The binder, a nanobody, covers a largely hydrophobic helical patch on centrosomal protein of 72 kDa, bordered by loops bearing acidic side chains. All structures and outcomes here are model predictions, and none was measured.

Target: ELRSLSIPGTYQEKITHLGHSLMHLTGLKSLDLSRNSLVSLEGIQFLAALESLNLYYNCISSLAEVFRLHTLPALVDVDLRLNPVGKAESDYRLFVVHLLPGLRRLDDRPVRASEREASRLCFAAEDSLDSTEGIPDARSLV

Starting nanobody: EVQLVESGGGLVQAGGSLRLSCVASGIILSTNWNAWYRQPPGNERDWVATIANTRKLYADSVKGRFTVSRDNAKNTLYLQMNSLEPEDTATYYCWDYYNKIWGQGTLVTVSS

Numbering is sequential along each chain, not by an antibody scheme. The binder's Trp33 (CDR1), Trp47 (framework), Thr50 and Leu57 (CDR2) surround target Phe67, while its Arg55 forms salt bridges with target Glu89 and Asp91. Each round mutates the incumbent, the best design so far.

## Round 1: S30R, Y97K

Following S30R and Y97K, the predicted complex is more stable, and both are kept. In CDR1, Arg30 brushes target Ala125, Asp127 and Asp130, an acidic stretch that plausibly suits its charge; serine made no steady contact. In CDR3, Lys97 packs against target Leu99 and, as the pose shifts, trades tyrosine's hydrogen bond to that residue's backbone for one to the His98 backbone.

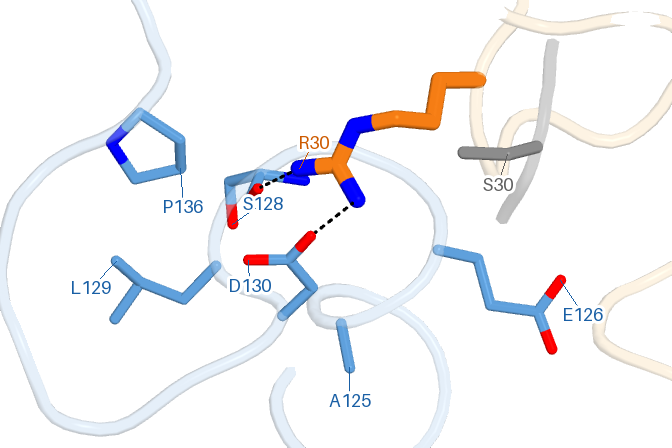
S30R near target Ala125, Glu126 and Asp130, with the old side chain gray, the new orange and the target blue. Each close-up shows one of several predicted models, with close polar atoms joined by dashes; the description keeps to bonds found in a majority of the models.

## Round 2: N53L, L57N

Against the N53L/L57N variant, the incumbent is by far the better predicted binder. Both sites are in CDR2: Asn53 rested on target Phe123, and Leu57 on Leu63, Ala64, Phe67 and Phe95. The variant has no reliable pose, but a polar amide probably suits that greasy cluster poorly.

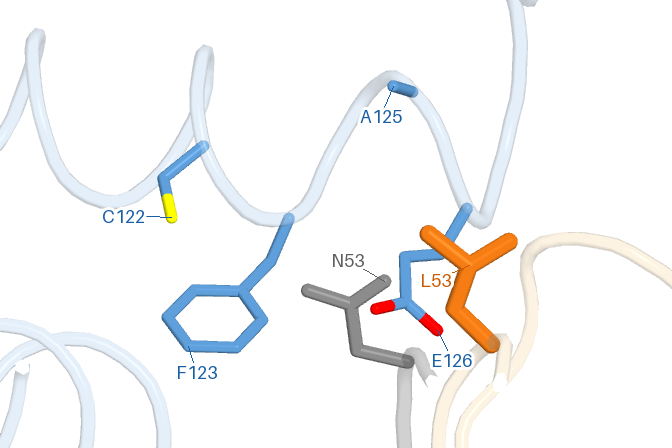
N53L laid onto the earlier pose, near target Cys122 and Phe123.

## Round 3: T50S, L57T

Computationally, the binder carrying T50S and L57T binds far worse. Both mutations remove carbon from side chains lying against target Phe67. Lost packing is a reasonable guess, though the model cannot place this variant convincingly.

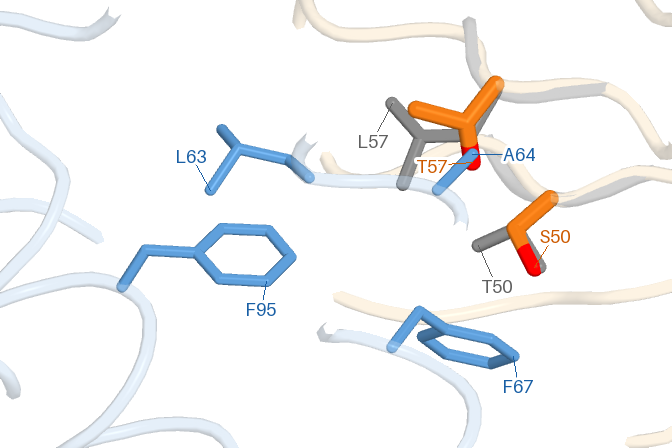
T50S and L57T laid onto the earlier pose, by target Leu63, Phe67 and Phe95.

## Round 4: T31G, N53G

With T31G and N53G, predicted binding improves, and the pair carries forward. Thr31 in CDR1 lay against target Glu126, and Asn53 against Phe123. Now both glycines graze Phe123, and Gly31 also Ala124. Lighter contact does not explain a gain; perhaps the loops settle more easily without these side chains.

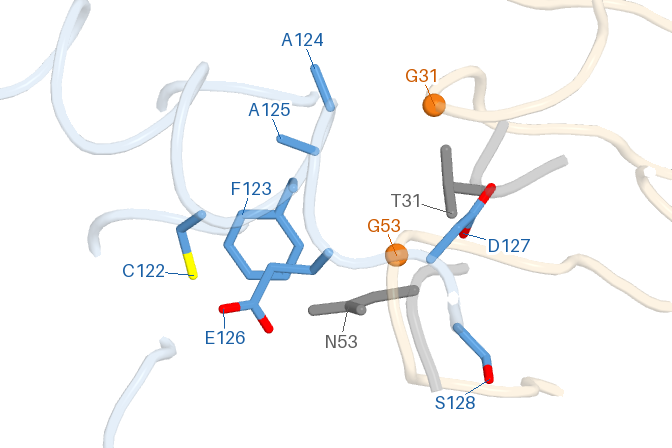
T31G and N53G beside target Phe123, Ala124 and Glu126.

## Round 5: I27F, T50L, Y98Q

For I27F, T50L and Y98Q, predicted affinity is essentially unaltered, so the incumbent stays. Position 27 makes no steady contact either way, and Leu50 takes over threonine's packing on target Phe67. In CDR3, Gln98 gives up tyrosine's contact with target Arg139 and just reaches target His98. The shifted pose takes binder Trp33 and Leu57 off Phe67 but packs Arg55 against target Asp91.

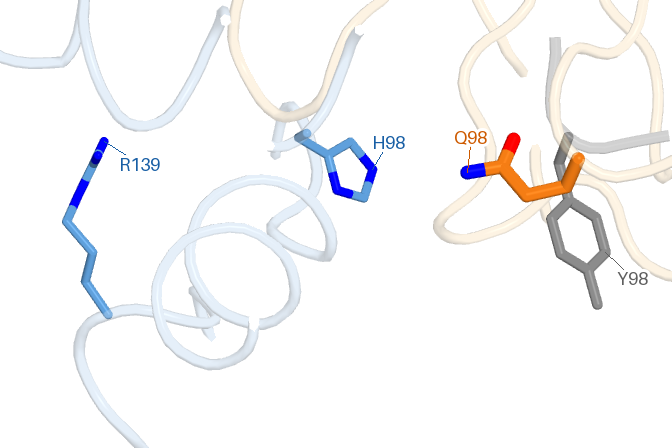
Y98Q with target His98 and Arg139.

## Round 6: L57I, Y98K

Once L57I and Y98K are made, the binder is expected to grip more tightly, and it becomes the incumbent. Ile57 retains only target Leu63 and Phe67, and Lys98 leaves target Arg139 for no steady partner. The gain may come from the shifted pose: binder Trp33 leaves target Phe123 but hydrogen-bonds to His98, Arg30 forms a salt bridge with target Glu126, and Gly53 bonds backbone to backbone with Phe123.

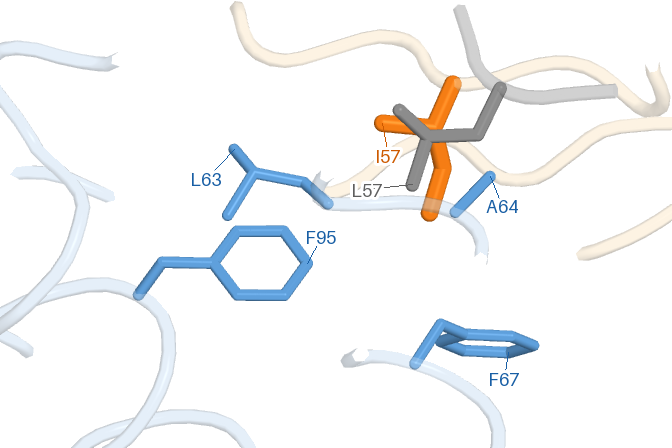
L57I among target Leu63, Ala64, Phe67 and Phe95.

## Round 7: I28T, A52G

Following I28T and A52G, the modelled complex is much less stable. Position 28 in CDR1 has no steady contact before or after, and position 52 in CDR2 still grazes target Phe123. The pose shifts and binder Arg55 comes off target Phe95, which hardly explains so large a drop.

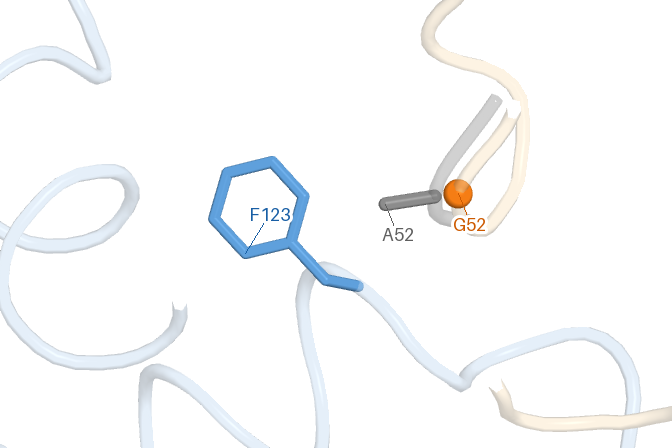
A52G next to target Phe123.

## Round 8: G31A, R55L

Between the incumbent and the G31A/R55L variant, the prediction strongly favors the incumbent. Arg55 lay along target Leu63, Phe95 and Phe123 while pairing with Glu89 and Asp91, and leucine cannot supply that charge. Alanine may also be crowded where Gly31 skimmed target His98 and Ala124, but no trustworthy pose emerges.

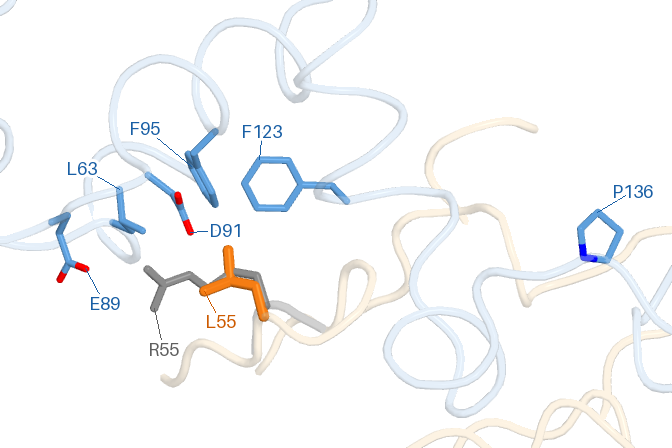
R55L with target Leu63, Glu89, Asp91 and Phe95.

## Round 9: R30S, A52Y, T54R

Computationally, R30S, A52Y and T54R make a far poorer binder. Tyr52 packs against target Phe95 and Phe123, and Arg54 in CDR2 trades threonine's contact with target Asp127 for Glu126, Leu129 and Asp130. Binder Gly31 and Arg70 gain polar links to Asp127. However, Ser30 loses the Glu126 salt bridge, and the shifted pose breaks Gly53's backbone bond; these losses may outweigh the additions.

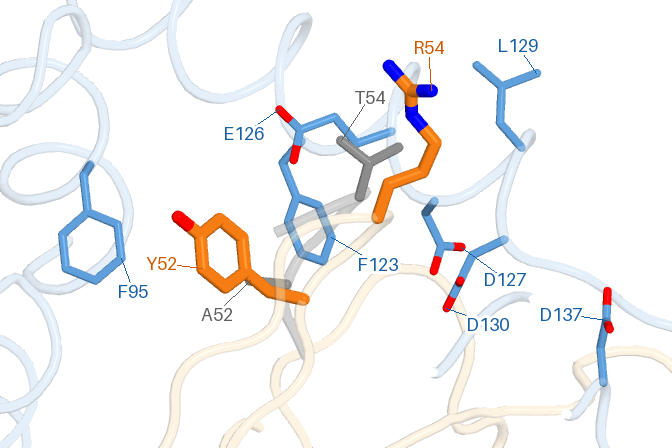
A52Y and T54R near target Phe95, Phe123, Glu126 and Asp130.

## Round 10: G31L, T50I

With G31L and T50I, predicted binding weakens sharply, leaving no dependable pose. Thr50 lay against target Phe67, and Gly31 beside His98 and Ala124. Since position 50 accepted leucine in round 5, bulk at 31 is the likelier cause, though isoleucine's different branching could matter.

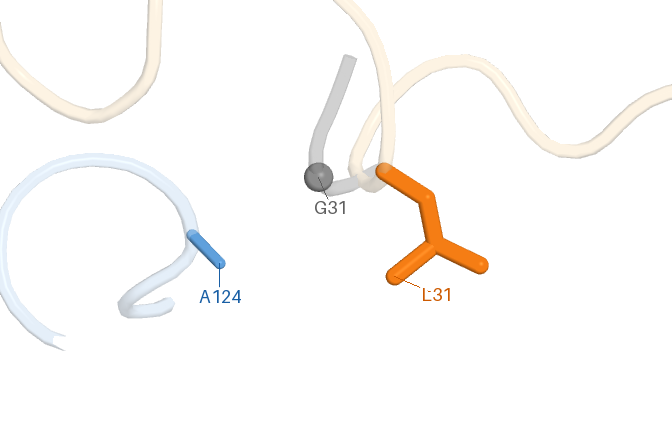
G31L laid onto the earlier pose, beside target Ala124.

## Round 11: G31V, A52P

For G31V and A52P, predicted affinity is severely compromised, and the docking is uncertain. Valine again adds bulk near target Ala124, while proline could distort CDR2 where Ala52 grazed target Phe123.

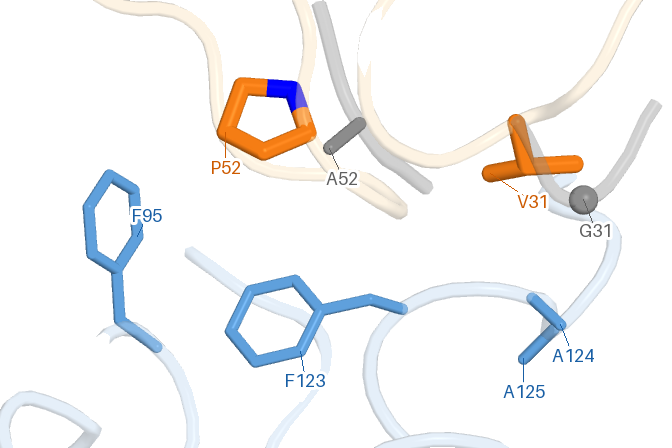
G31V and A52P laid onto the earlier pose, near target Phe123 and Ala124.

## Round 12: R30S, T54D

Once R30S and T54D are made, the expected grip is looser. Ser30 only brushes target Glu126, without the salt bridge, and Asp54 loses threonine's contact with target Asp127. Both make the binder more negative opposite an acidic loop, a plausible penalty. The pose also shifts, costing binder Trp33 its hydrogen bond and Arg55 its contact with target Phe95.

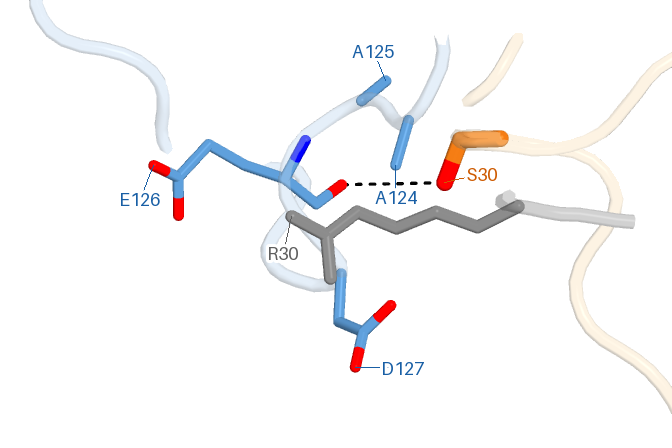
R30S beside target Ala125, Glu126 and Asp127.

## Round 13: R30Y, R55S, I57R

Following R30Y, R55S and I57R, the predicted complex is far less stable and has no credible pose. The mutations remove the arginines that paired with target Glu126, Glu89 and Asp91, and put a charge where Ile57 met target Leu63 and Phe67. Any of them could be costly.

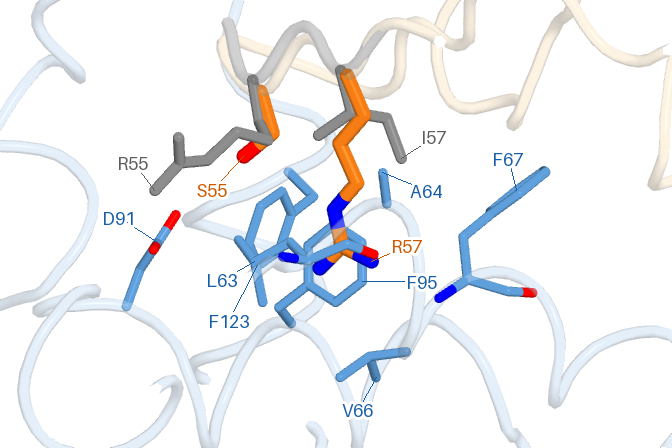
R55S and I57R laid onto the earlier pose, near target Leu63, Phe67 and Asp91.

## Round 14: I28T, W33F, K56T

Of the incumbent and the I28T/W33F/K56T variant, the variant is much the better predicted binder, and it takes over. Positions 28 and 56 make no steady contact before or after. Phe33 keeps tryptophan's packing on target Phe67, Phe95, His98 and Leu99, without its hydrogen bond. The backbone of binder Gly31 now bonds to His98, and Arg30 to the target's Ala124 backbone. The smaller ring may let CDR1 seat better, though its effect is not isolated.

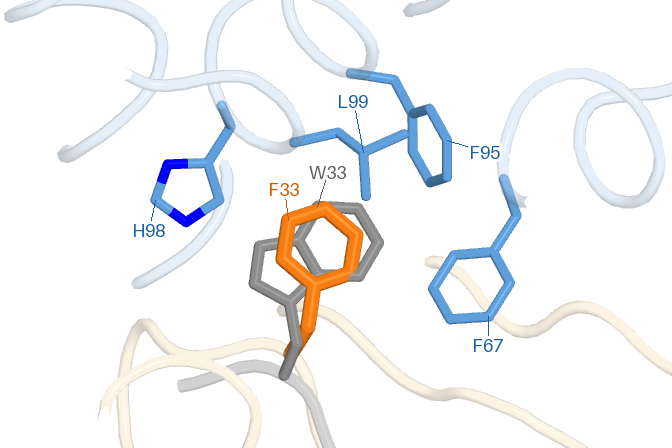
W33F among target Phe67, Phe95, His98 and Leu99.

## Round 15: F33G, I57V, W95I

Computationally, the binder carrying F33G, I57V and W95I fares far worse, with no convincing placement. Glycine removes the central ring, valine shortens the side chain on target Leu63, Ala64 and Phe67, and isoleucine replaces the CDR3 indole against target His70. Together they probably strip away too much packing.

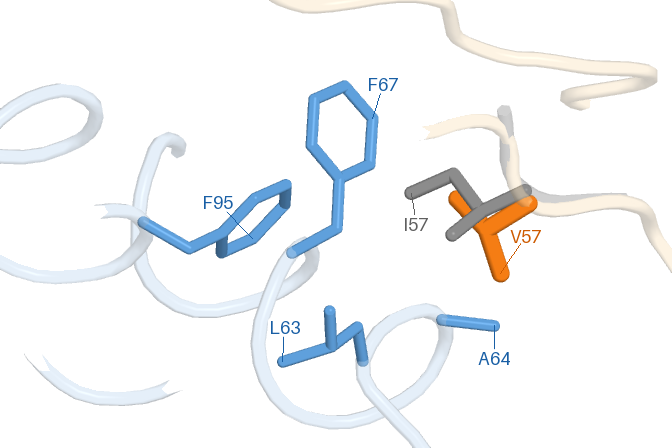
I57V laid onto the earlier pose, by target Leu63, Ala64 and Phe67.

## Round 16: R30I, I57L, N99K

With R30I, I57L and N99K, predicted binding weakens. Ile30 only grazes target Asp127 and cannot make arginine's hydrogen bond to Ala124, a possible cause. Leu57 adds target Phe95 to isoleucine's contacts without a net gain for the variant, and position 99 in CDR3 still has no steady partner.

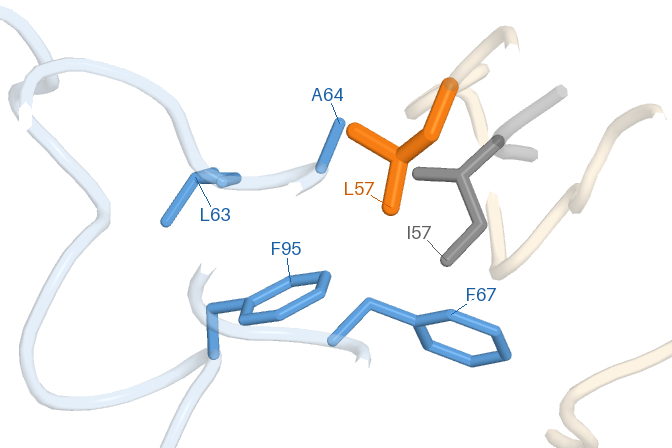
I57L among target Leu63, Ala64, Phe67 and Phe95.

## Round 17: F33W, I57L

For F33W and I57L, predicted affinity falls steeply. Trp33 additionally reaches target Phe123, and Leu57 target Phe95, but the pose shifts. Binder Arg30, Gly31 and Gly53 lose their hydrogen bonds, and binder Asp60 approaches the like-charged target Glu65. As in round 14, the larger ring seems to hinder seating.

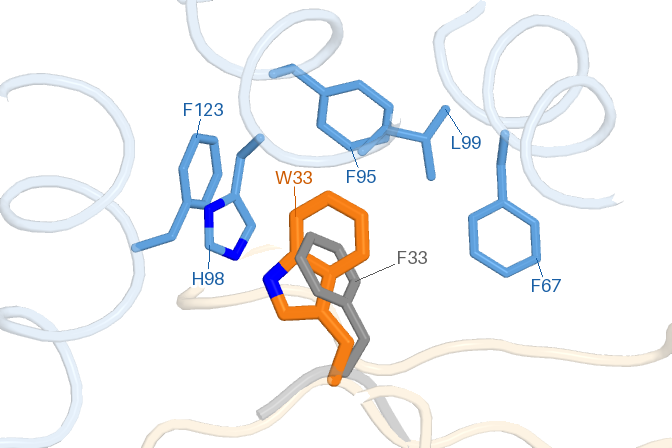
F33W with target Phe67, His98 and Phe123, the old binder laid onto the new pose.

## Round 18: F33S, K97W

Once F33S and K97W are made, the expected grip is far looser, and the pose is unreliable. Serine probably leaves Phe33's hydrophobic site unfilled, while tryptophan replaces the lysine that packed against target Leu99 and bonded to its backbone.

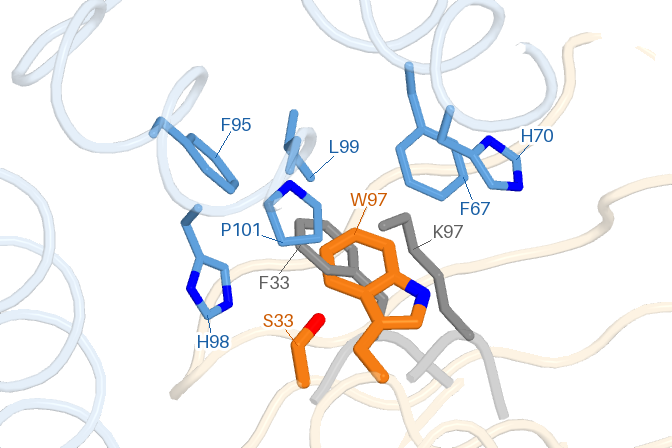
F33S and K97W near target Phe67, Phe95, His98 and Leu99.

## What the target wants

The best design comes from round 14 and carries I28T, S30R, T31G, W33F, N53G, K56T, L57I, Y97K and Y98K. It is predicted to bind far better than the start, with a confidently modelled interface.

Final nanobody: EVQLVESGGGLVQAGGSLRLSCVASGITLRGNFNAWYRQPPGNERDWVATIAGTRTIYADSVKGRFTVSRDNAKNTLYLQMNSLEPEDTATYYCWDKKNKIWGQGTLVTVSS

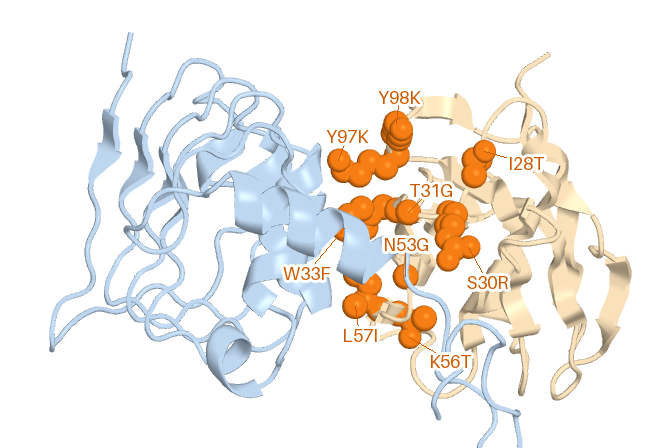
The final complex, target pale blue and binder pale orange, with side chains that differ from the start as orange spheres.

The predictions favor a hydrophobic center: phenylalanine at binder position 33 against target Phe67, Phe95, His98 and Leu99, flanked by Trp47, Thr50 and an aliphatic residue at 57, preferably isoleucine, with Trp95 on target His70. Around it they favor long basic side chains: Arg55 for target Glu89 and Asp91, Arg30 by the acidic loop at target Ala124, and Lys97 for the target's Leu99 backbone. Glycines at 31 and 53 appear to let the binder's backbone bond to target His98 and Phe123.

They disfavor adding a side chain at 31, tiny residues or a return to tryptophan at 33, polar residues at 57, replacing Ala52 and losing either arginine. Because mutations always came in groups, these preferences are inferences, and extra contacts alone do not promise better predicted binding.